The target is an SMI1/KNR4 family protein from Gammaproteobacteria.

Target sequence: MPQGIRVFAKEFLVENYDCSEYLSKYEGGYYDNEACLQLLLPISEVAIDTKHQHLVIGHAGSDGIEFCYRIHKPGVWVFYPIEFEFQMVAANIGQLIEGWCNGTIKV

Starting minibinder sequence: SREEAIEEVKAMAEDILENIENADYDEDDEEYYSQKFDVSMMLNLISALQNGAPVEDVREALAEIPDSPNARALREAYEDLLAALQ

Every structure and binding outcome described here comes from computational prediction, not from measurement.

True or false: the E64V variant binds less tightly than its parent, the starting design? True, according to the prediction. Glu64, on the binder's third helix, only grazes the target's Pro2, Gly4, Ile5 and Thr50, yet with valine there the binder cannot be placed reliably. Such light contacts hardly explain the loss, though valine's branching next to the backbone may suit the helix poorly.

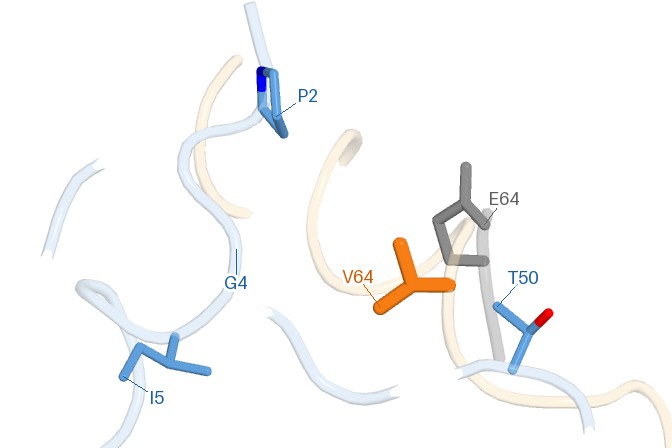
E64V is shown with the old side chain in gray, the new one in orange, and target residues Pro2, Gly4, Ile5 and Thr50 in blue. In every panel, a dashed line is a polar contact in that particular model; the text counts only contacts that most of the models share.

What is the expected effect of F37M? It is expected to diminish binding. Phe37, on the binder's second helix, rests against the target's Phe12, Ile48, Gln53 and Ile71, whereas the methionine variant has no dependable docking position. Methionine is also hydrophobic, but a flexible chain is probably a poor substitute for a rigid, flat ring.

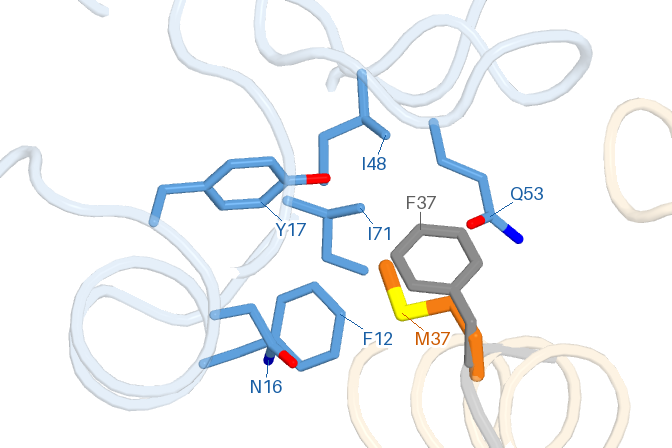
F37M is shown among target residues Phe12, Asn16, Tyr17, Ile48, Gln53 and Ile71.

Which binds more strongly, F37T or the parent? The parent is predicted to. Threonine is small and partly polar, so it presumably cannot span the target surface from Phe12 to Ile71 as the ring does, and the modelled complex becomes uncertain.

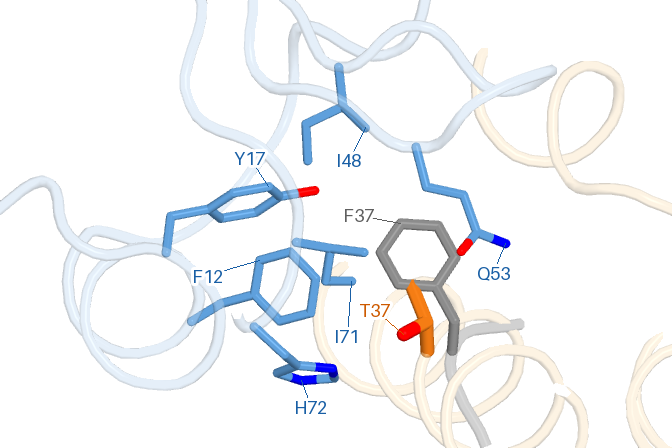
F37T is shown with target residues Phe12, Tyr17, Ile48, Gln53, Ile71 and His72.

Is it true that F37Y binds less tightly than the parent? Yes, its computed binding is weaker. Tyrosine keeps the ring that meets the target's Phe12, Ile48 and Ile71, yet no convincing bound arrangement emerges. Its added hydroxyl may lack either room or a hydrogen-bonding partner.

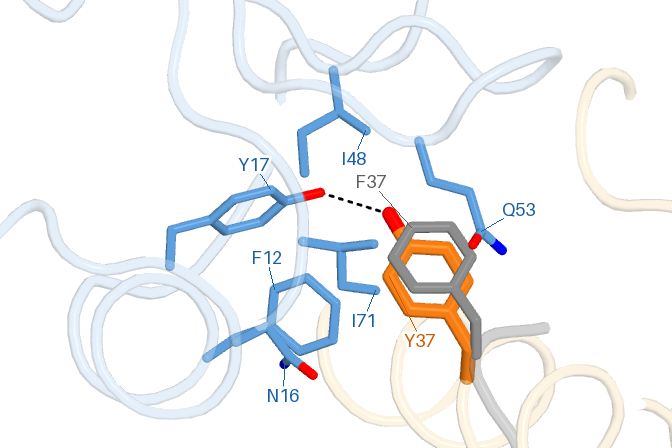
F37Y is shown with target residues Phe12, Asn16, Tyr17, Ile48, Gln53 and Ile71.

What should we expect M41L to do to binding? It is expected to enhance it. One helical turn from the binder's Phe37, methionine and leucine both lie against the target's Ile5, Phe12 and Ile48. Since the partners are the same, the gain may come from fit: leucine is more compact and has less flexibility to give up on binding. This variant becomes the parent.

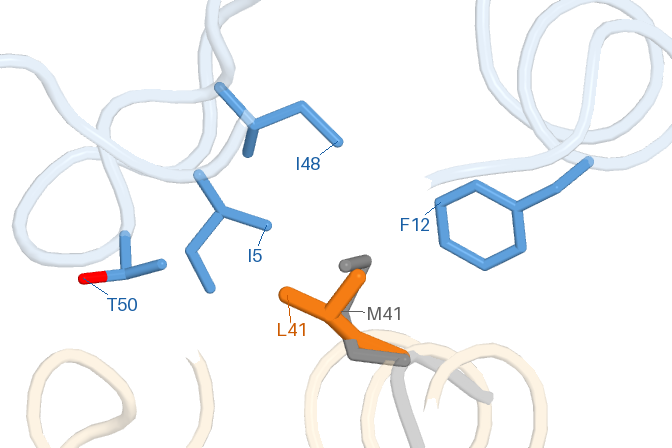
M41L is shown beside target residues Ile5, Phe12, Ile48 and Thr50.

How does F37I rank against this new parent? The parent is predicted to bind far more strongly. Its Phe37 now reaches the target's Asn16 and Tyr17 as well as Phe12, Ile48, Gln53 and Ile71. With isoleucine the binder has no trustworthy placement, which again suggests that hydrophobicity without the ring's shape is insufficient.

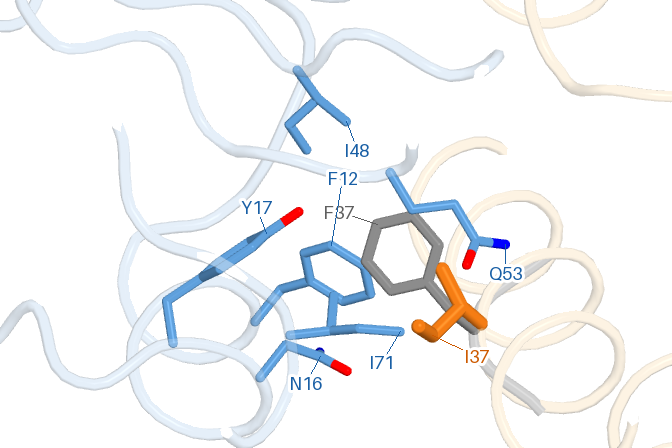
F37I is laid onto the parent's pose, with target residues Phe12, Asn16, Tyr17, Ile48, Gln53 and Ile71.

True or false: N44T loosens the parent's hold on the target? True, in the prediction. Asn44, on the binder's second helix, hydrogen-bonds to the backbone of the target's Val7 and Ala9 and touches Phe8 and Phe12. Threonine keeps only the Phe12 contact, and in this parent it seems to offer nothing in return for the amide's bonds.

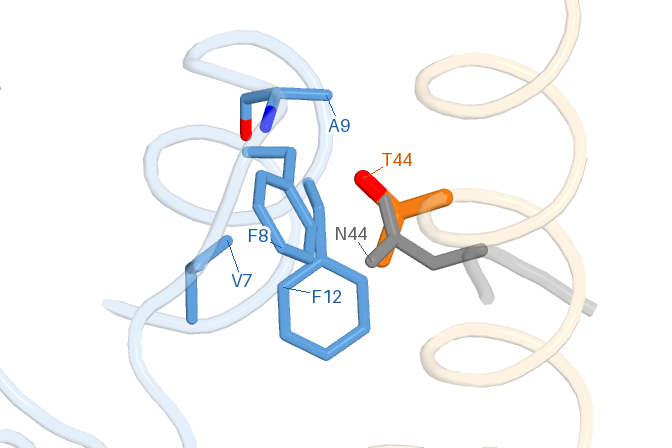
N44T is shown with target residues Val7, Phe8, Ala9 and Phe12.

In brief, what is F37Q expected to do? It is expected to diminish binding sharply. The binder loses the ring that lies among the target's Phe12, Tyr17, Ile48 and Ile71, and its position becomes doubtful. A polar amide is probably costly to bury among these largely nonpolar side chains.

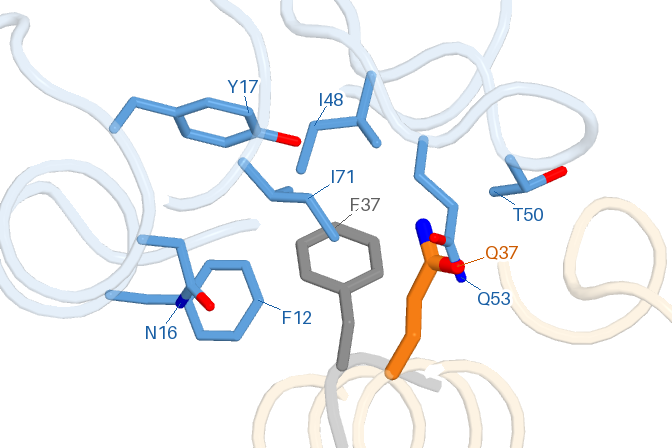
F37Q is laid onto the parent's pose, with target residues including Phe12, Tyr17, Ile48 and Ile71.

Between S40G and the parent, which binds more strongly? The prediction favors the parent. Serine and glycine at this second-helix position both just brush the target's Phe12, but in the variant the binder's Ser34 and Asp38 lose their hydrogen bonds to the target's Gln53. Glycine may loosen the helix that holds them in place.

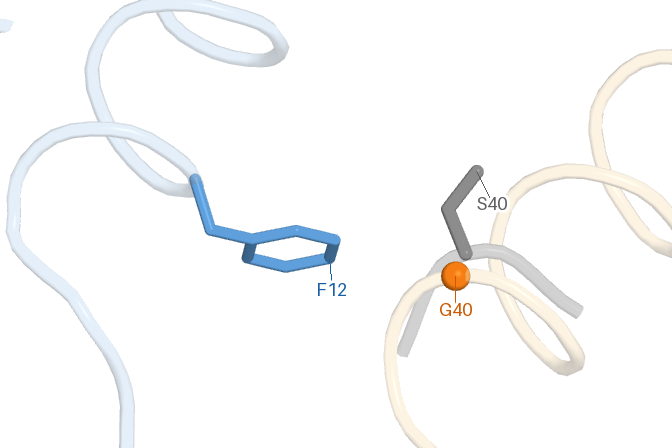
S40G is shown beside target residue Phe12.

Would it be true to say that N51S binds less tightly than the parent? As modelled, it would. Neither side chain at this second-helix position touches the target consistently. Elsewhere, the binder's Phe37 loses contact with the target's Tyr17, and the binder's Asp38 loses its hydrogen bond to the target's Gln53. The contacts do not reveal how the effect travels that far.

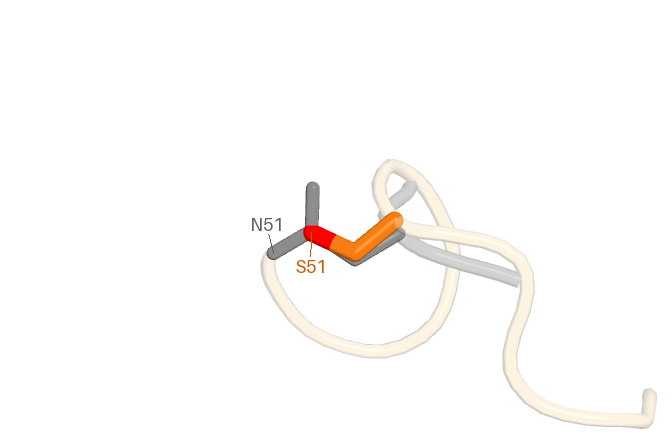
N51S is shown with no target residue close enough to be drawn.

What effect do you expect from F37N? The predicted effect is a large loss of binding. Asparagine is short and polar, with little apparent means of replacing the ring's contacts with the target's Phe12, Tyr17, Ile48 and Ile71, and the variant cannot be docked with confidence.

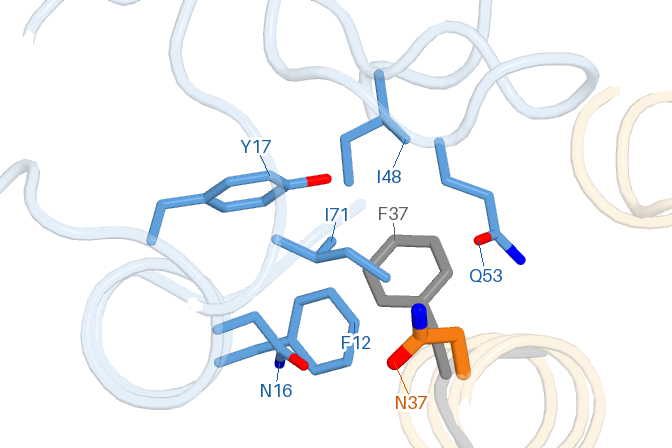
F37N is laid onto the parent's pose, with target residues Phe12, Asn16, Tyr17, Ile48, Gln53 and Ile71.

Set A48L beside the parent: which is the stronger binder? The variant appears stronger in the prediction. Ala48, on the binder's second helix, scarcely reaches the target's Val7, while leucine settles against both Val7 and Phe8. The binder's Asn44 gives up its hydrogen bond to that valine's backbone and its contact with that phenylalanine, but the added hydrophobic packing seems to outweigh this. The parent now carries M41L/A48L.

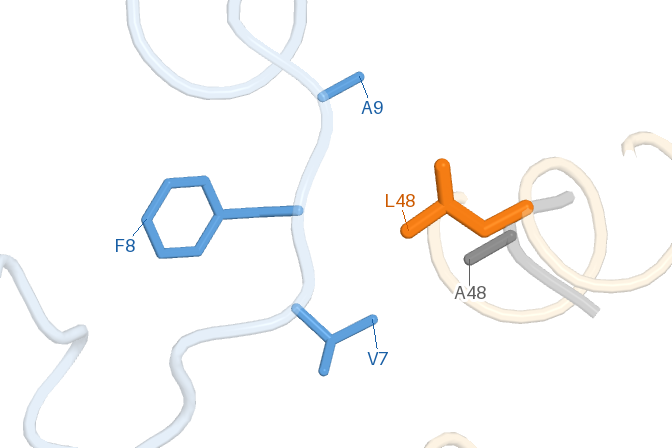
A48L is shown with target residues Val7, Phe8 and Ala9.

True or false: Y33Q binds less tightly than the parent? True, its predicted binding is weaker. Tyr33, on the binder's second helix, leans on the target's His72, which glutamine only skims. The salt bridge from the binder's Glu30 to the target's Lys73 also disappears, so the broad ring may help steady this end of the interface.

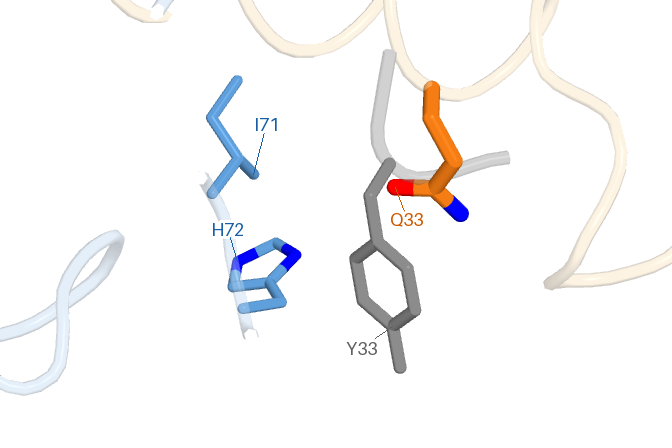
Y33Q is shown beside target residues Ile71 and His72.

What is the expected effect of N44S on this parent? Binding is expected to fall steeply. Serine still touches the target's Phe12 but lacks asparagine's hydrogen bond to the backbone of Ala9. The binder's Glu30, Ser34 and Ala61 also lose their respective links to the target's Lys73, Gln53 and Ile5. Losses so widely spread suggest a shift in how the whole binder sits.

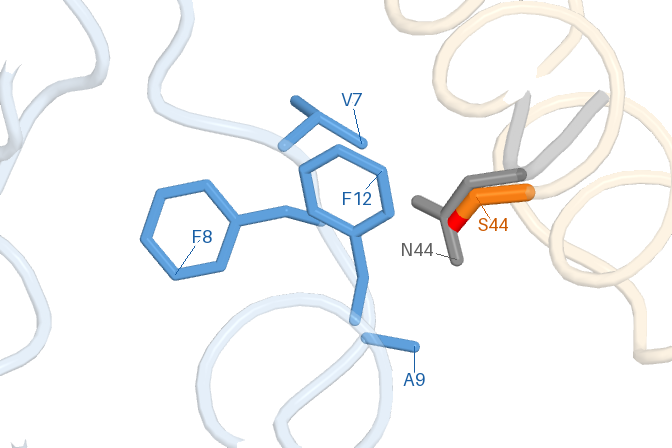
N44S is shown with target residues Val7, Phe8, Ala9 and Phe12.

Which ranks higher for binding, D38N or the parent? The parent does, as computed. Both side chains hydrogen-bond from the binder's second helix to the target's Gln53, but the binder's Glu30, Tyr33 and Pro66 lose their respective contacts with the target's Lys73, His72 and Thr50. The negative charge may matter, although the local contact does not show why.

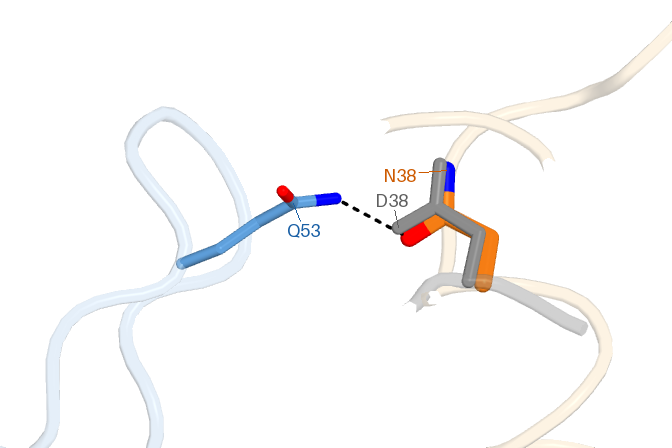
D38N is shown beside target residue Gln53.

Is it true that I65Y weakens binding? Yes, and the predicted loss is large. Ile65, in a binder loop, nestles against the target's Ile5, and with tyrosine no reliable complex emerges. The larger, polar-tipped ring may not fit where two aliphatic side chains meet.

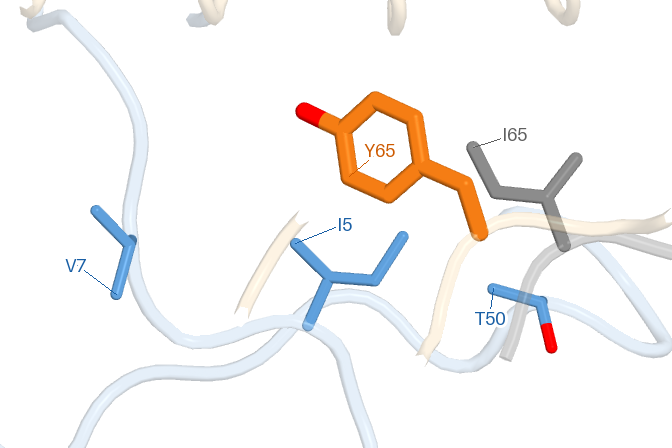
I65Y is shown with target residues Ile5, Val7 and Thr50.

What would you expect of L62V? It is expected to enhance binding. Neither leucine nor valine at this position on the binder's third helix keeps a regular contact with the target, so the contacts leave the gain unexplained. A smaller side chain might alter how the binder's helices settle together. The parent becomes M41L/A48L/L62V.

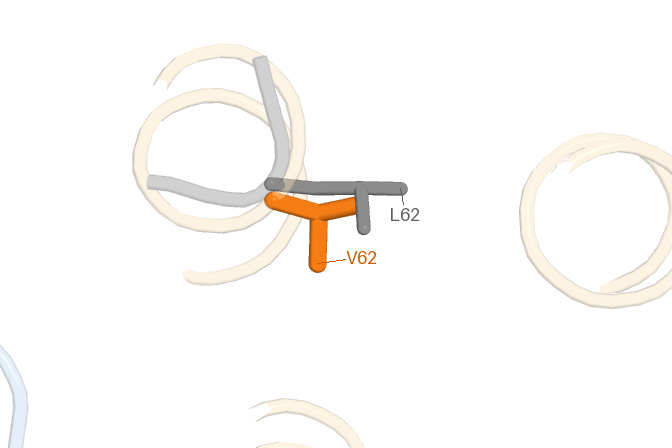
L62V is shown with no target residue near enough to be drawn.

How does N44S rank against the parent that carries Val62? Here the variant is predicted to be stronger. The local change is the same as before: serine touches the target's Phe12 and forgoes the hydrogen bond to Ala9. Because the two parents differ only by L62V, that replacement apparently changes what suits position 44, though the contacts do not show how. N44S is carried forward.

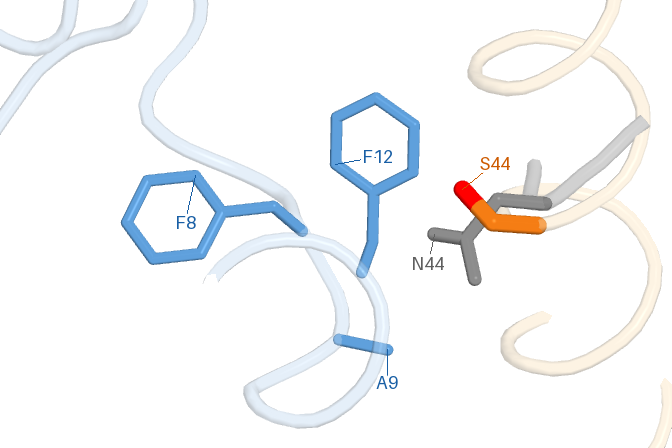
N44S is shown with target residues Phe8, Ala9 and Phe12.

True or false: S47E binds less tightly than the parent? False; predicted binding is roughly equal. Neither serine nor glutamate at this second-helix position has a lasting contact with the target, so the new charge probably stays in solvent. The parent is retained.

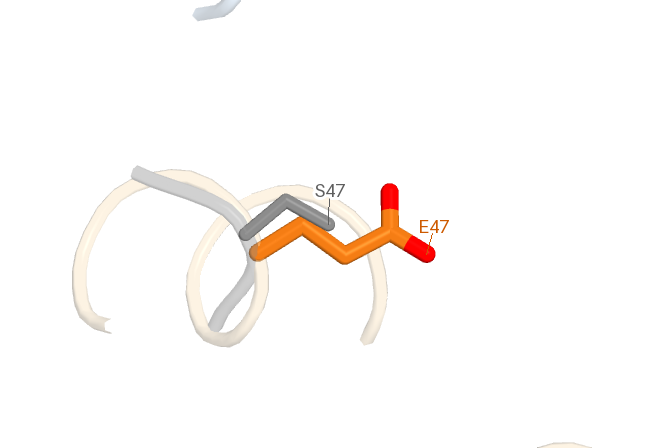
S47E is shown with no target residue within drawing range.

The best design overall is M41L/N44S/A48L/L62V, which has a confidently modelled interface and is predicted to bind far better than the starting design.

Its sequence is: SREEAIEEVKAMAEDILENIENADYDEDDEEYYSQKFDVSLMLSLISLLQNGAPVEDVREAVAEIPDSPNARALREAYEDLLAALQ

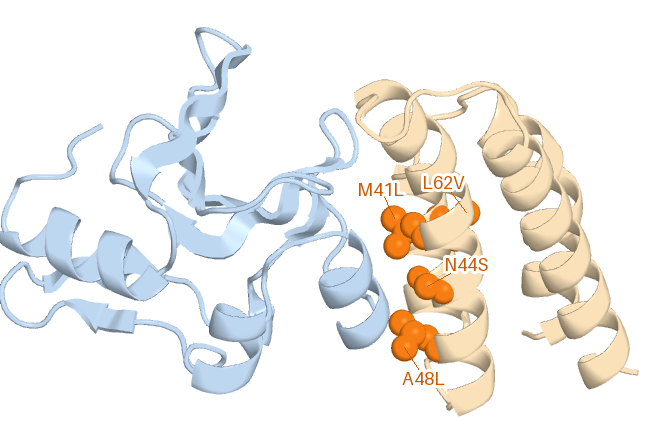
The whole final complex is shown with the target in pale blue, the binder in pale orange, and the side chains that differ from the start as orange spheres.

What, then, does this target want from a binder? The predictions favor a helix with a well-fitted hydrophobic face. At its center is the binder's Phe37, against the target's Phe12, Asn16, Tyr17, Ile48, Gln53 and Ile71; every replacement tried there fares worse, even tyrosine. Leucine is favored at binder position 41, against the target's Phe12 and Ile48, and at binder position 48, against the target loop from Val7 to Ala9, which the binder's Leu45 also touches.

Around that face, the favored design keeps an aromatic Tyr33 against the target's Ile71 and His72, an acidic Glu30 paired with the target's Arg70 and Lys73, and Ser34 hydrogen-bonded to the target's Gln53. The binder's Ala61, Glu64 and Ile65 gather around the target's Ile5, and its Pro66 meets the target's Thr50.

In the binder, the predictions discourage glycine at 40, valine at 64, a bulky tyrosine at 65, and even the mild-looking D38N and N51S. They favor serine over asparagine at 44 only once Val62 is present, so a replacement is best judged in the design that will carry it.